Replacements in a minibinder against a ribonuclease H

The target is ribonuclease H from Sinocyclocheilus, possibly a single domain of it.

Target sequence: LTSLLKKDEPFVWSESQDTAMRMPTAYVDGCSYNQQGNLKAGAGVVWLNNDPCPPQQFKLGPHSSQYAEIAAILITLQFAASHNIKELFICTDSNYARLSFTCHLAGWKQNGFKTANNKPVKHQELFQACEAIVTEHDMIVYWKKVRGHSRQPGQDKDLNDQTDAIAKAGALHGES

Starting binder sequence: EEITLNELELELDDDDDDDDDDDSYIFWMIVRNNKGRLVYVLYRRINGHWYRFTFRNGKWTARRVRQ

Structure prediction before any mutation:
């Protein structure tokens, strides 16, 4: 995919489902529960075919669900970088996470992380950490949208449901 | 052939439906151009055609690409 880096070259990319089977593919999820006024957040990461590792479970502490969703992605990128993974799929059912990275982050970087209403962007530090990793390691991130709690059977549903359960366990029971 | 999309067509409300882009895949990368500057690049499929998006001067611009 190095041809994707030159703006004057024709785009050539295979859209087969086999592309996800040939590179590391992570299903990510974050959650948060309010227990007696205290937030408990967790994250889950499930790698397709347990490659490169088995499911990962994290306790994040007292944070919102939106925080947890971005933190799960940060954790995934940190893991990928530590394993010299330069290209990966990130599969998420979070529109907030996907749109924040693909549509908004570039503008936030240029305007000092301010919203249209000139308020600070929530979770700026997490986004900045993710950007630094992607830049430092020359990563290409393939975002795949998955539907939360889909009625349709299939691999995406199974792995997304598993990831949701792992994130919940992380929030309530701690790291695996 | 280039098609310019402004930031408003790419900015989506958090309350929008989950199928607003009509495709499941987005390629996203931050690359260093020939002048050493970091550039956000993404590829999206819109209405059956791939577009290469770059972010410059506060706006996304798109160019239709051949497959």
């Amino acid at each position: 995919l190095t041809s994707l880096l030159k703006k004057d070259e024709p785009f050539v990319w295979s859209e087969s489902q086999d592309t996800a089977m040939r590179m590391p593919t992570a299903y990510v999820d974050g959650c948060s529960y309010n227990q007696q006024g205290n937030l408990k957040a967790g994250a889950g990461v499930v790698w397709l075919n347990n490659d490169p590792c088995p499911p990962q479970q994290f306790k994040l502490g007292p944070h919102s669900s939106q925080y947890a969703e971005i933190a799960a992605i940060l954790i995934t990128l940190q893991f990928a970088a530590s394993h010299n993974i330069k290209e990966l799929f990130i599969c998420t059912d979070s529109n907030y996470a996907r749109l924040s990275f693909t549509c908004h982050l570039a503008g936030w970087k240029q305007n000092g992380f301010k919203t249209a209403n000139n308020k600070p962007v929530k979770h700026q530090e997490l986004f900045q950490a993710c950007e630094a990793i992607v830049t430092e390691h020359d990563m290409i991130v393939y975002w795949k949208k998955v539907r939360g709690h889909s009625r349709q059977p299939g691999q995406d549903k199974d792995l997304n449901d598993q990831t949701d359960a792992i994130a919940k366990a992380g929030a309530l029971h701690g790291e695996s | 052939e280039e098609i310019t999309l402004n930031e408003l067509e790419l900015e989506l409300d958090d309350d929008d439906d989950d199928d607003d882009d009509d495709d499941s895949y987005i390629f996203w990368m931050i690359v260093r151009n020939n002048k050493g500057r970091l550039v956000y690049v993404l590829y999206r499929r819109i209405n059956g055609h791939w577009y290469r998006f770059t972010f410059r001067n506060g706006k996304w611009t798109a160019r239709r690409v051949r497959q």

All structures and effects described here are computed predictions, not experimental measurements.

Step 1. The starting binder, the first working design, receives R44I. Its Arg44, in the second strand, has no lasting contact with the target. The variant ranks worse and is dropped. It cannot be placed reliably on the target, and the contacts do not explain why.

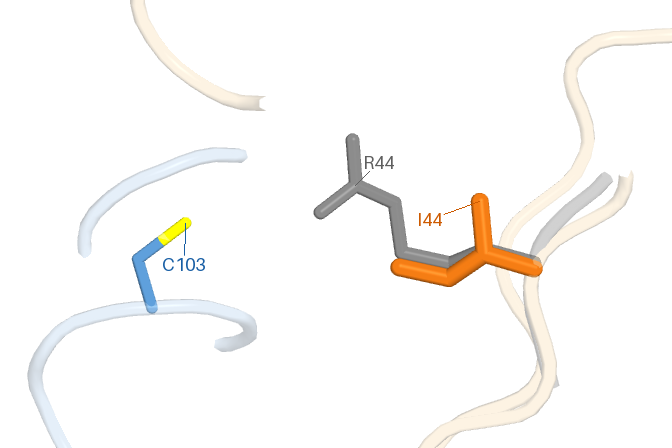
R44I beside target Cys103, with the old side chain gray, the new one orange and target residues blue. Each close-up shows one of several predicted models, with close polar atoms joined by dashes; a bond that most other predictions lack is treated as absent in the text.

Step 2. L12F, D21E and Y43A are made together. Binder Leu12, in the helix, rests on target Leu99, while loop residue Asp21 has no regular partner. Tyr43, in the second strand, lies against target Leu4 and Phe11 and hydrogen-bonds to the Leu4 backbone. The modelled interface deteriorates sharply, and no dependable binding arrangement emerges. Losing the tyrosine ring or crowding the helix could be responsible, but the replacements are not separated.

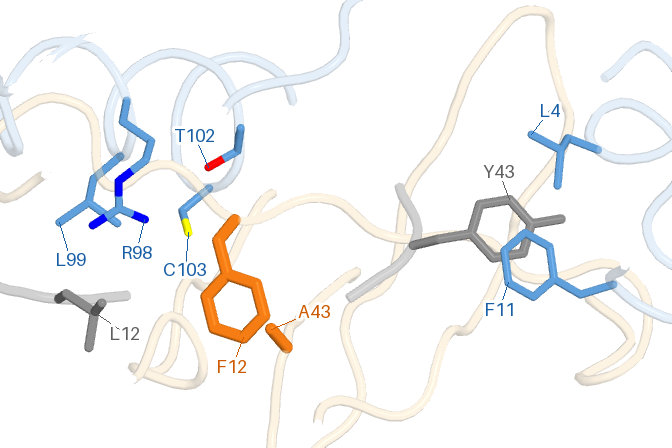
L12F and Y43A overlaid on the earlier pose, with target Leu4, Phe11, Arg98, Leu99, Thr102 and Cys103.

Step 3. This step combines L38R, Y43R and F55I. Binder Leu38 touches target Thr135, Tyr43 meets target Leu4 and Phe11, and Phe55, in the third strand, covers target Ala106, Gly107 and Gln110. The set is predicted to be very harmful. The binder's position becomes uncertain, perhaps because charges now occupy largely nonpolar contact sites, though no single replacement can be blamed.

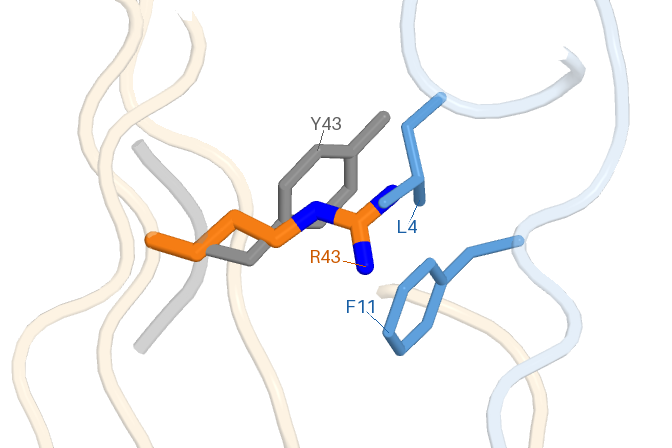
Y43R overlaid on the earlier pose, with target Leu4 and Phe11.

Step 4. Y25H alters a binder loop residue that sits against target Phe89 and Lys144. Predicted binding is essentially unchanged, and the starting binder stays. His25 keeps Lys144 but not Phe89, and binder Met29 loses target Leu4. Those contacts appear to matter little here.

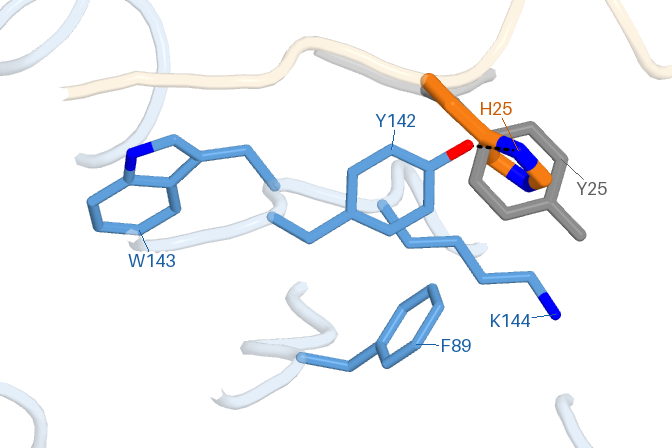
Y25H with target Phe89, Tyr142, Trp143 and Lys144.

Step 5. F27R falls in the binder's first strand, where Phe27 touches target Leu4, Phe11, Trp13 and Tyr142. The modelled interface improves greatly, and this becomes the working design. Arg27 lies along target Trp13, Ile140 and Tyr142 and hydrogen-bonds to Tyr142. Arginine probably suits the site by offering both a long stem for packing and a polar tip. Elsewhere, the backbone of binder Asp15 bonds to target Arg147, and binder Tyr25 shifts from target Lys144 to Tyr142. Binder Ser24 loses its backbone bond to target Lys145, and Met29 leaves target Leu4.

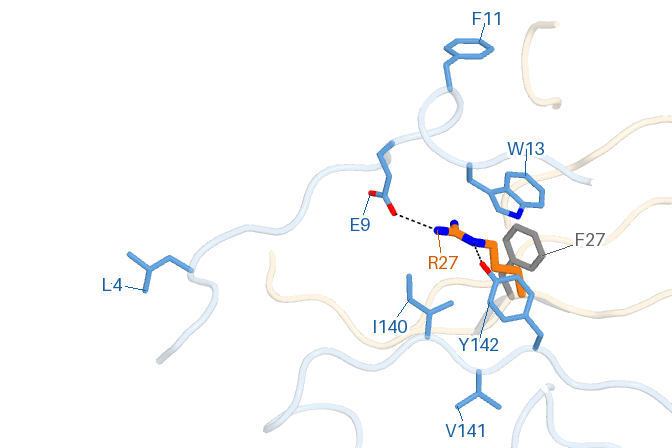
F27R with target Leu4, Glu9, Phe11, Trp13, Ile140, Val141 and Tyr142.

Step 6. D16Q, Y25D and Y40F enter together. Binder Asp16 has a backbone hydrogen bond to target Arg147, and Tyr25 touches target Phe89 and Tyr142. Tyr40, in the second strand, lies against target Leu105, Ala106, Lys109 and Glu131, and hydrogen-bonds to Glu131. The variant ranks far worse, with no trustworthy placement. Removing the hydroxyl at position 40 or putting a charge among aromatic rings at position 25 may contribute.

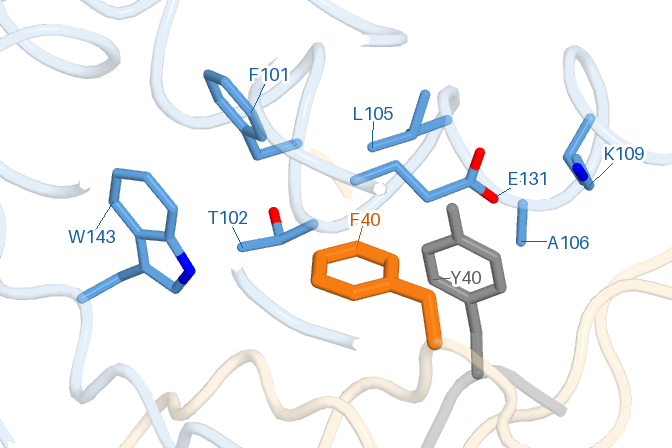
Y40F overlaid on the earlier pose, with target Phe101, Thr102, Leu105, Ala106, Lys109, Glu131 and Trp143.

Step 7. The replacements are L12I, I26V and W28Q. Binder Leu12 grazes target Arg98 and Leu99. Ile26 touches target Thr102 and pairs backbones with target Trp143. Trp28 pairs with target Val141, hydrogen-bonds to the Phe101 backbone, and nestles among Phe101, Thr102, Leu105, Val134, Val141 and Trp143. Predicted binding is greatly reduced. The binder shifts, and Ile12 has no lasting contact, while Val26 keeps its partners. Gln28 preserves the hydrogen bonds and adds one to target Trp143, but packs against that residue alone. Lost nonpolar contact may contribute, though it is not isolated.

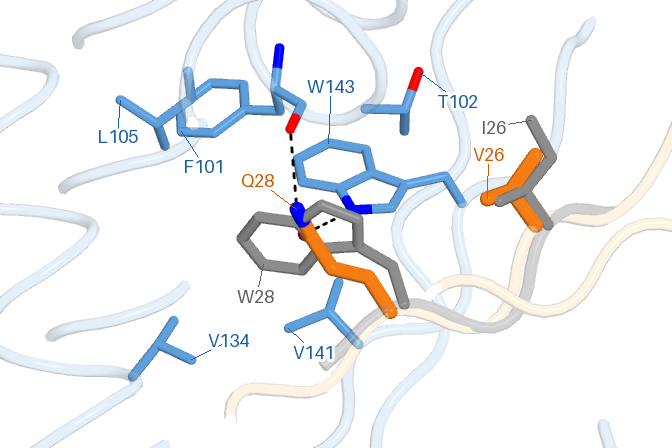
W28Q and I26V with target Phe101, Thr102, Leu105, Val134, Val141 and Trp143.

Step 8. L42N, R52K and F55H are applied. Binder Leu42 touches target Thr102, Arg52 forms a salt bridge with target Asp8, and Phe55 covers target Ala106, Gly107 and Gln110. Together they are predicted to be harmless, and the working design stands. Asn42 hydrogen-bonds to the Thr102 backbone, Lys52 only brushes target Glu9, and His55 retains just Ala106. Binder Glu7 gains a bond to the target Gly107 backbone, and binder Asp14 a salt bridge with target Arg98. Gains and losses may cancel.

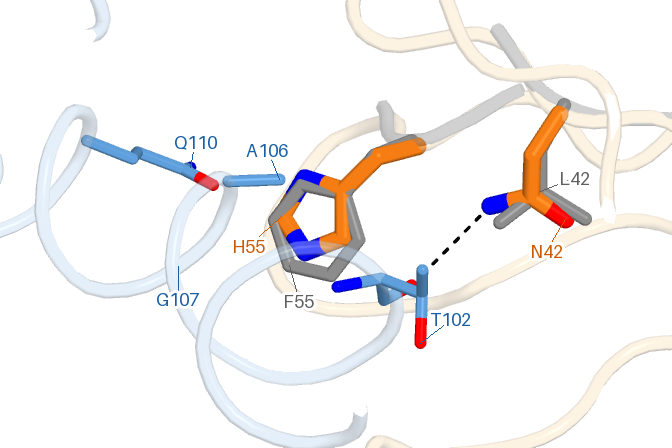
F55H and L42N with target Thr102, Ala106, Gly107 and Gln110.

Step 9. E9D accompanies W28Y and Y40G. Binder Glu9, in the helix, has no regular partner. Trp28 fills the hollow around target Phe101 and Val141, and Tyr40 spans target Leu105, Ala106, Lys109 and Glu131. The modelled interface deteriorates severely, leaving the binder's placement unresolved. Shrinking both aromatic residues may remove too much contact, and glycine could also destabilize the strand.

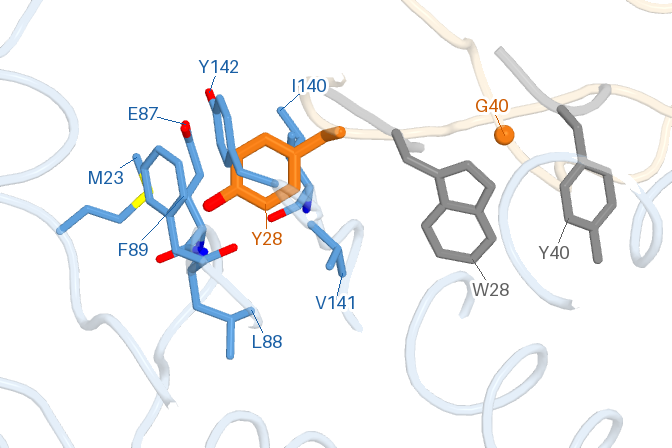
W28Y and Y40G overlaid on the earlier pose, with target Met23, Glu87, Leu88, Phe89, Ile140, Val141 and Tyr142.

Step 10. E9V is combined with I26V and W28Q. Binder Glu9 is free of the target, Ile26 meets target Thr102 and Trp143, and Trp28 occupies its hollow. This variant ranks far worse. Val9 finds no partner and Val26 keeps its contacts, while Gln28 makes hydrogen bonds without the tryptophan's packing. As in step 7, binder Ile30 loses target Glu131. The shared pair of replacements is suspect, but neither is tested alone here.

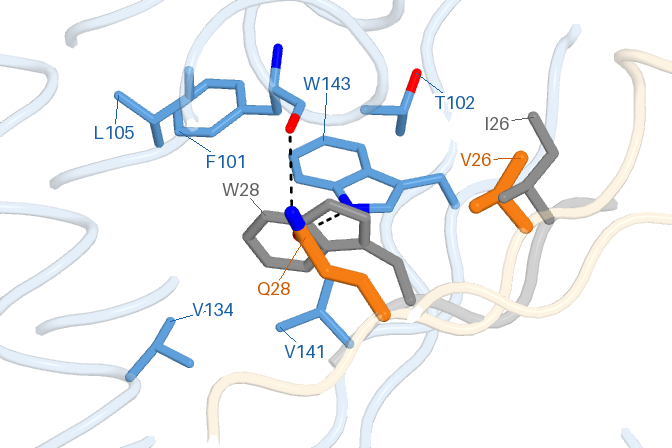
W28Q and I26V with target Phe101, Thr102, Leu105, Val134, Val141 and Trp143.

Step 11. R32E reverses a charge in the binder's first strand, where Arg32 only skims target Ser3, Leu4 and Leu5. The ranking is about level, and the replacement is not kept. Glu32 has no lasting contact, which suggests that this position is peripheral.

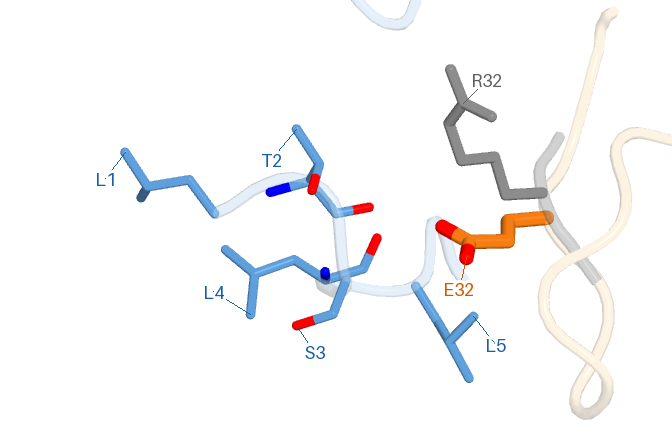
R32E with target Leu1, Thr2, Ser3, Leu4 and Leu5.

Step 12. I26V is made alone, shortening the binder residue that touches target Thr102 and pairs with target Trp143. It is predicted to be harmless, and Ile26 stays. Val26 loses Thr102 but keeps the backbone pairing, which probably matters more. This replacement alone does not account for steps 7 and 10.

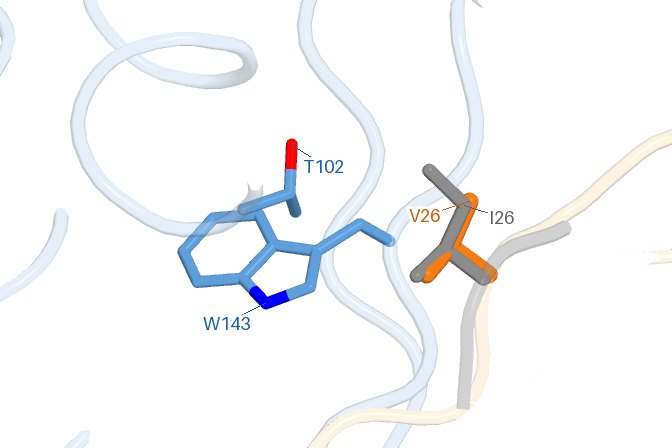
I26V with target Thr102 and Trp143.

Step 13. D17S, R27L and Y40F come together. Binder Asp17 lightly touches target Arg147. Arg27 lies along target Trp13, Ile140 and Tyr142, and Tyr40 against target Leu105, Ala106, Lys109 and Glu131; they hydrogen-bond to Tyr142 and Glu131, respectively. Predicted binding is much reduced. The binder shifts, Ser17 has no partner, Leu27 retains only packing with Ile140 and Tyr142, and Phe40 loses Glu131. The missing hydrogen bonds are a plausible cause, although their shares are unknown.

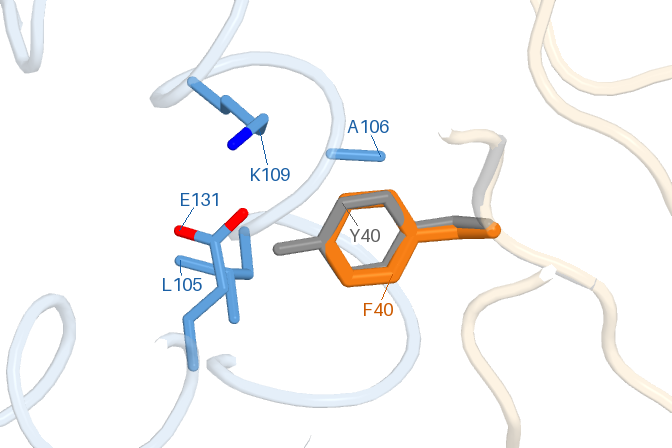
Y40F with target Leu105, Ala106, Lys109 and Glu131.

Step 14. This step makes E1M, E11L and S24D. Binder Glu1 and helix residue Glu11 have no regular partners, and loop residue Ser24 grazes target Lys144. The set is predicted to be helpful, and all of it joins F27R in the working design. Met1 and Leu11 stay clear of the target, and Asp24 only brushes target Trp143 and Lys144. However, binder Leu5 now meets target Cys103 and His104, and binder Glu9 meets target Leu99, while Ile30 and Tyr40 stop packing against target Glu131. The benefit may come indirectly from a better-seated helix, and cannot be assigned to one replacement.

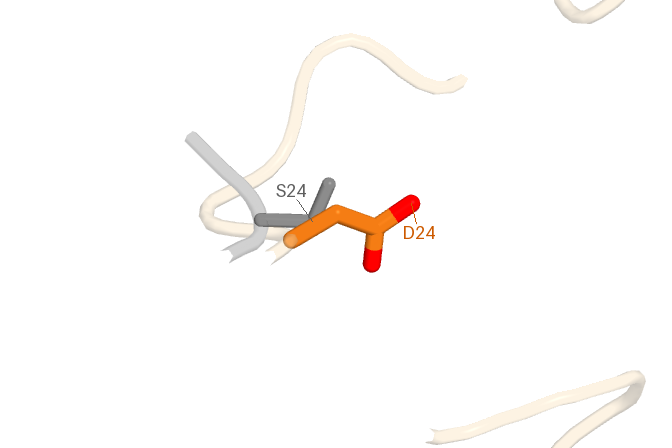
S24D, with no target residue near enough to be drawn.

Step 15. D23Y, V41I and Y43E alter a loop position and two second-strand positions of the binder, none now in lasting contact with the target. Predicted binding is about the same, so the working design is retained. The new residues find no partners either. Tyr43 has left its original contacts, which may explain why it can be replaced here.

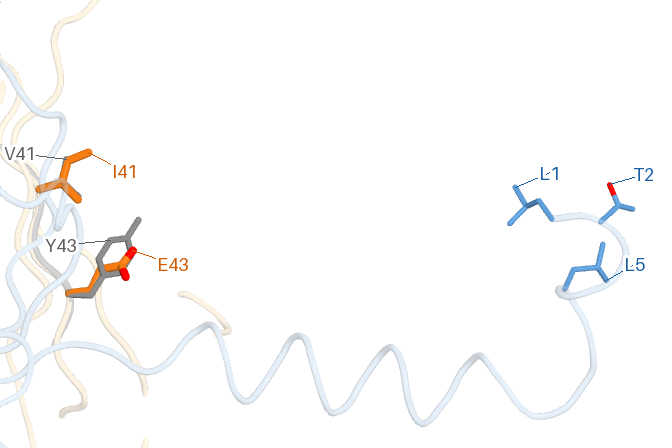
Y43E and V41I with target Leu1, Thr2 and Leu5.

Step 16. R27W replaces the binder arginine that lies against target Ile140 and Tyr142 and hydrogen-bonds to Tyr142. The modelled interface deteriorates, and Arg27 stays. Trp27 touches target Phe11, Trp13 and Tyr142, much as the original phenylalanine did, without the hydrogen bond or Ile140. Binder Asp21 also loses a salt bridge with target Arg147. Aromatic bulk seems a poor substitute for arginine's reach and polar tip.

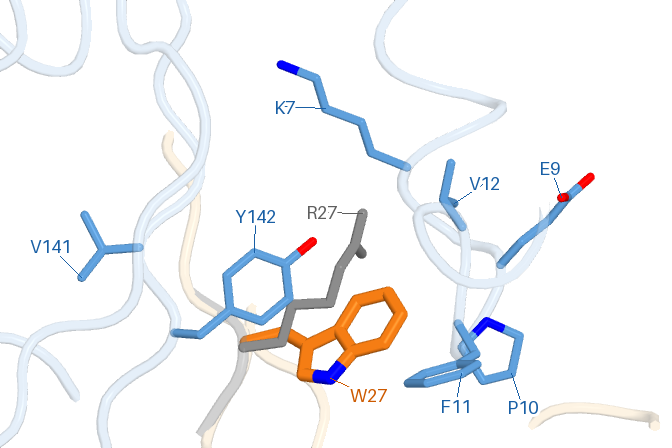
R27W with target Lys7, Glu9, Pro10, Phe11, Val12, Val141 and Tyr142.

Step 17. W28Q is made alone, at the binder tryptophan surrounded by target Phe101, Thr102, Leu105, Val134, Val141 and Trp143. The variant ranks about the same and is not adopted. Gln28 loses the packing but keeps the hydrogen bonds to Phe101 and Val141 and adds one to Trp143, which may compensate. The losses in steps 7 and 10 therefore probably depend on the accompanying replacements or on the earlier design they were made in.

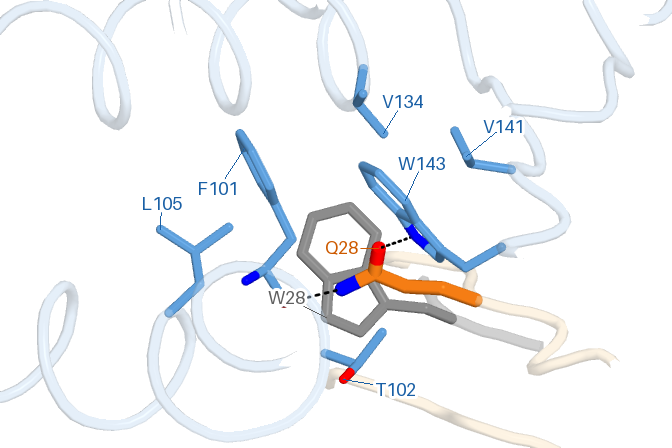
W28Q with target Phe101, Thr102, Leu105, Val134, Val141 and Trp143.

The best design is that of step 14, carrying E1M, E11L, S24D and F27R. It ranks far better than the start, and its interface is predicted with confidence.

Final binder sequence: MEITLNELELLLDDDDDDDDDDDDYIRWMIVRNNKGRLVYVLYRRINGHWYRFTFRNGKWTARRVRQ

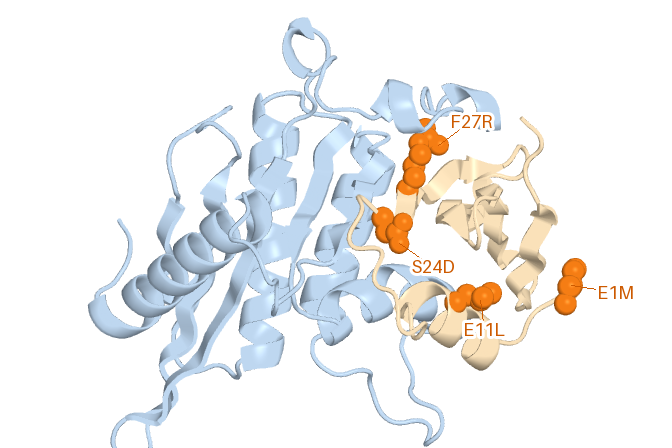
The final complex, with the target pale blue, the binder pale orange and side chains that differ from the start as orange spheres.

For this target, the predictions favor a binder strand that pairs its backbone with target Val141 and Trp143 through positions 28 and 26. The clearest side-chain preference is arginine at binder position 27, lying along target Ile140 and hydrogen-bonding to Tyr142. Position 26 accepts isoleucine or valine. Position 28 accepts tryptophan or, in the best design, glutamine, both of which bond to the target Phe101 backbone.

The predictions also support keeping binder Tyr40, with its ring against target Leu105 and Ala106 and its hydroxyl toward Glu131, although it is only ever replaced alongside other residues. The best design further seats its helix, through Leu5, Leu8, Glu9, Leu12 and Asp13, on the target surface formed by Leu99, Cys103 and His104. Binder positions 25, 32, 42, 52 and 55 tolerate some change.

The models disfavor aromatic residues in place of Arg27, isoleucine in place of Arg44, and combinations that trim position 28 together with position 26 or 40. Replacements tolerated singly should not be assumed to be tolerated together.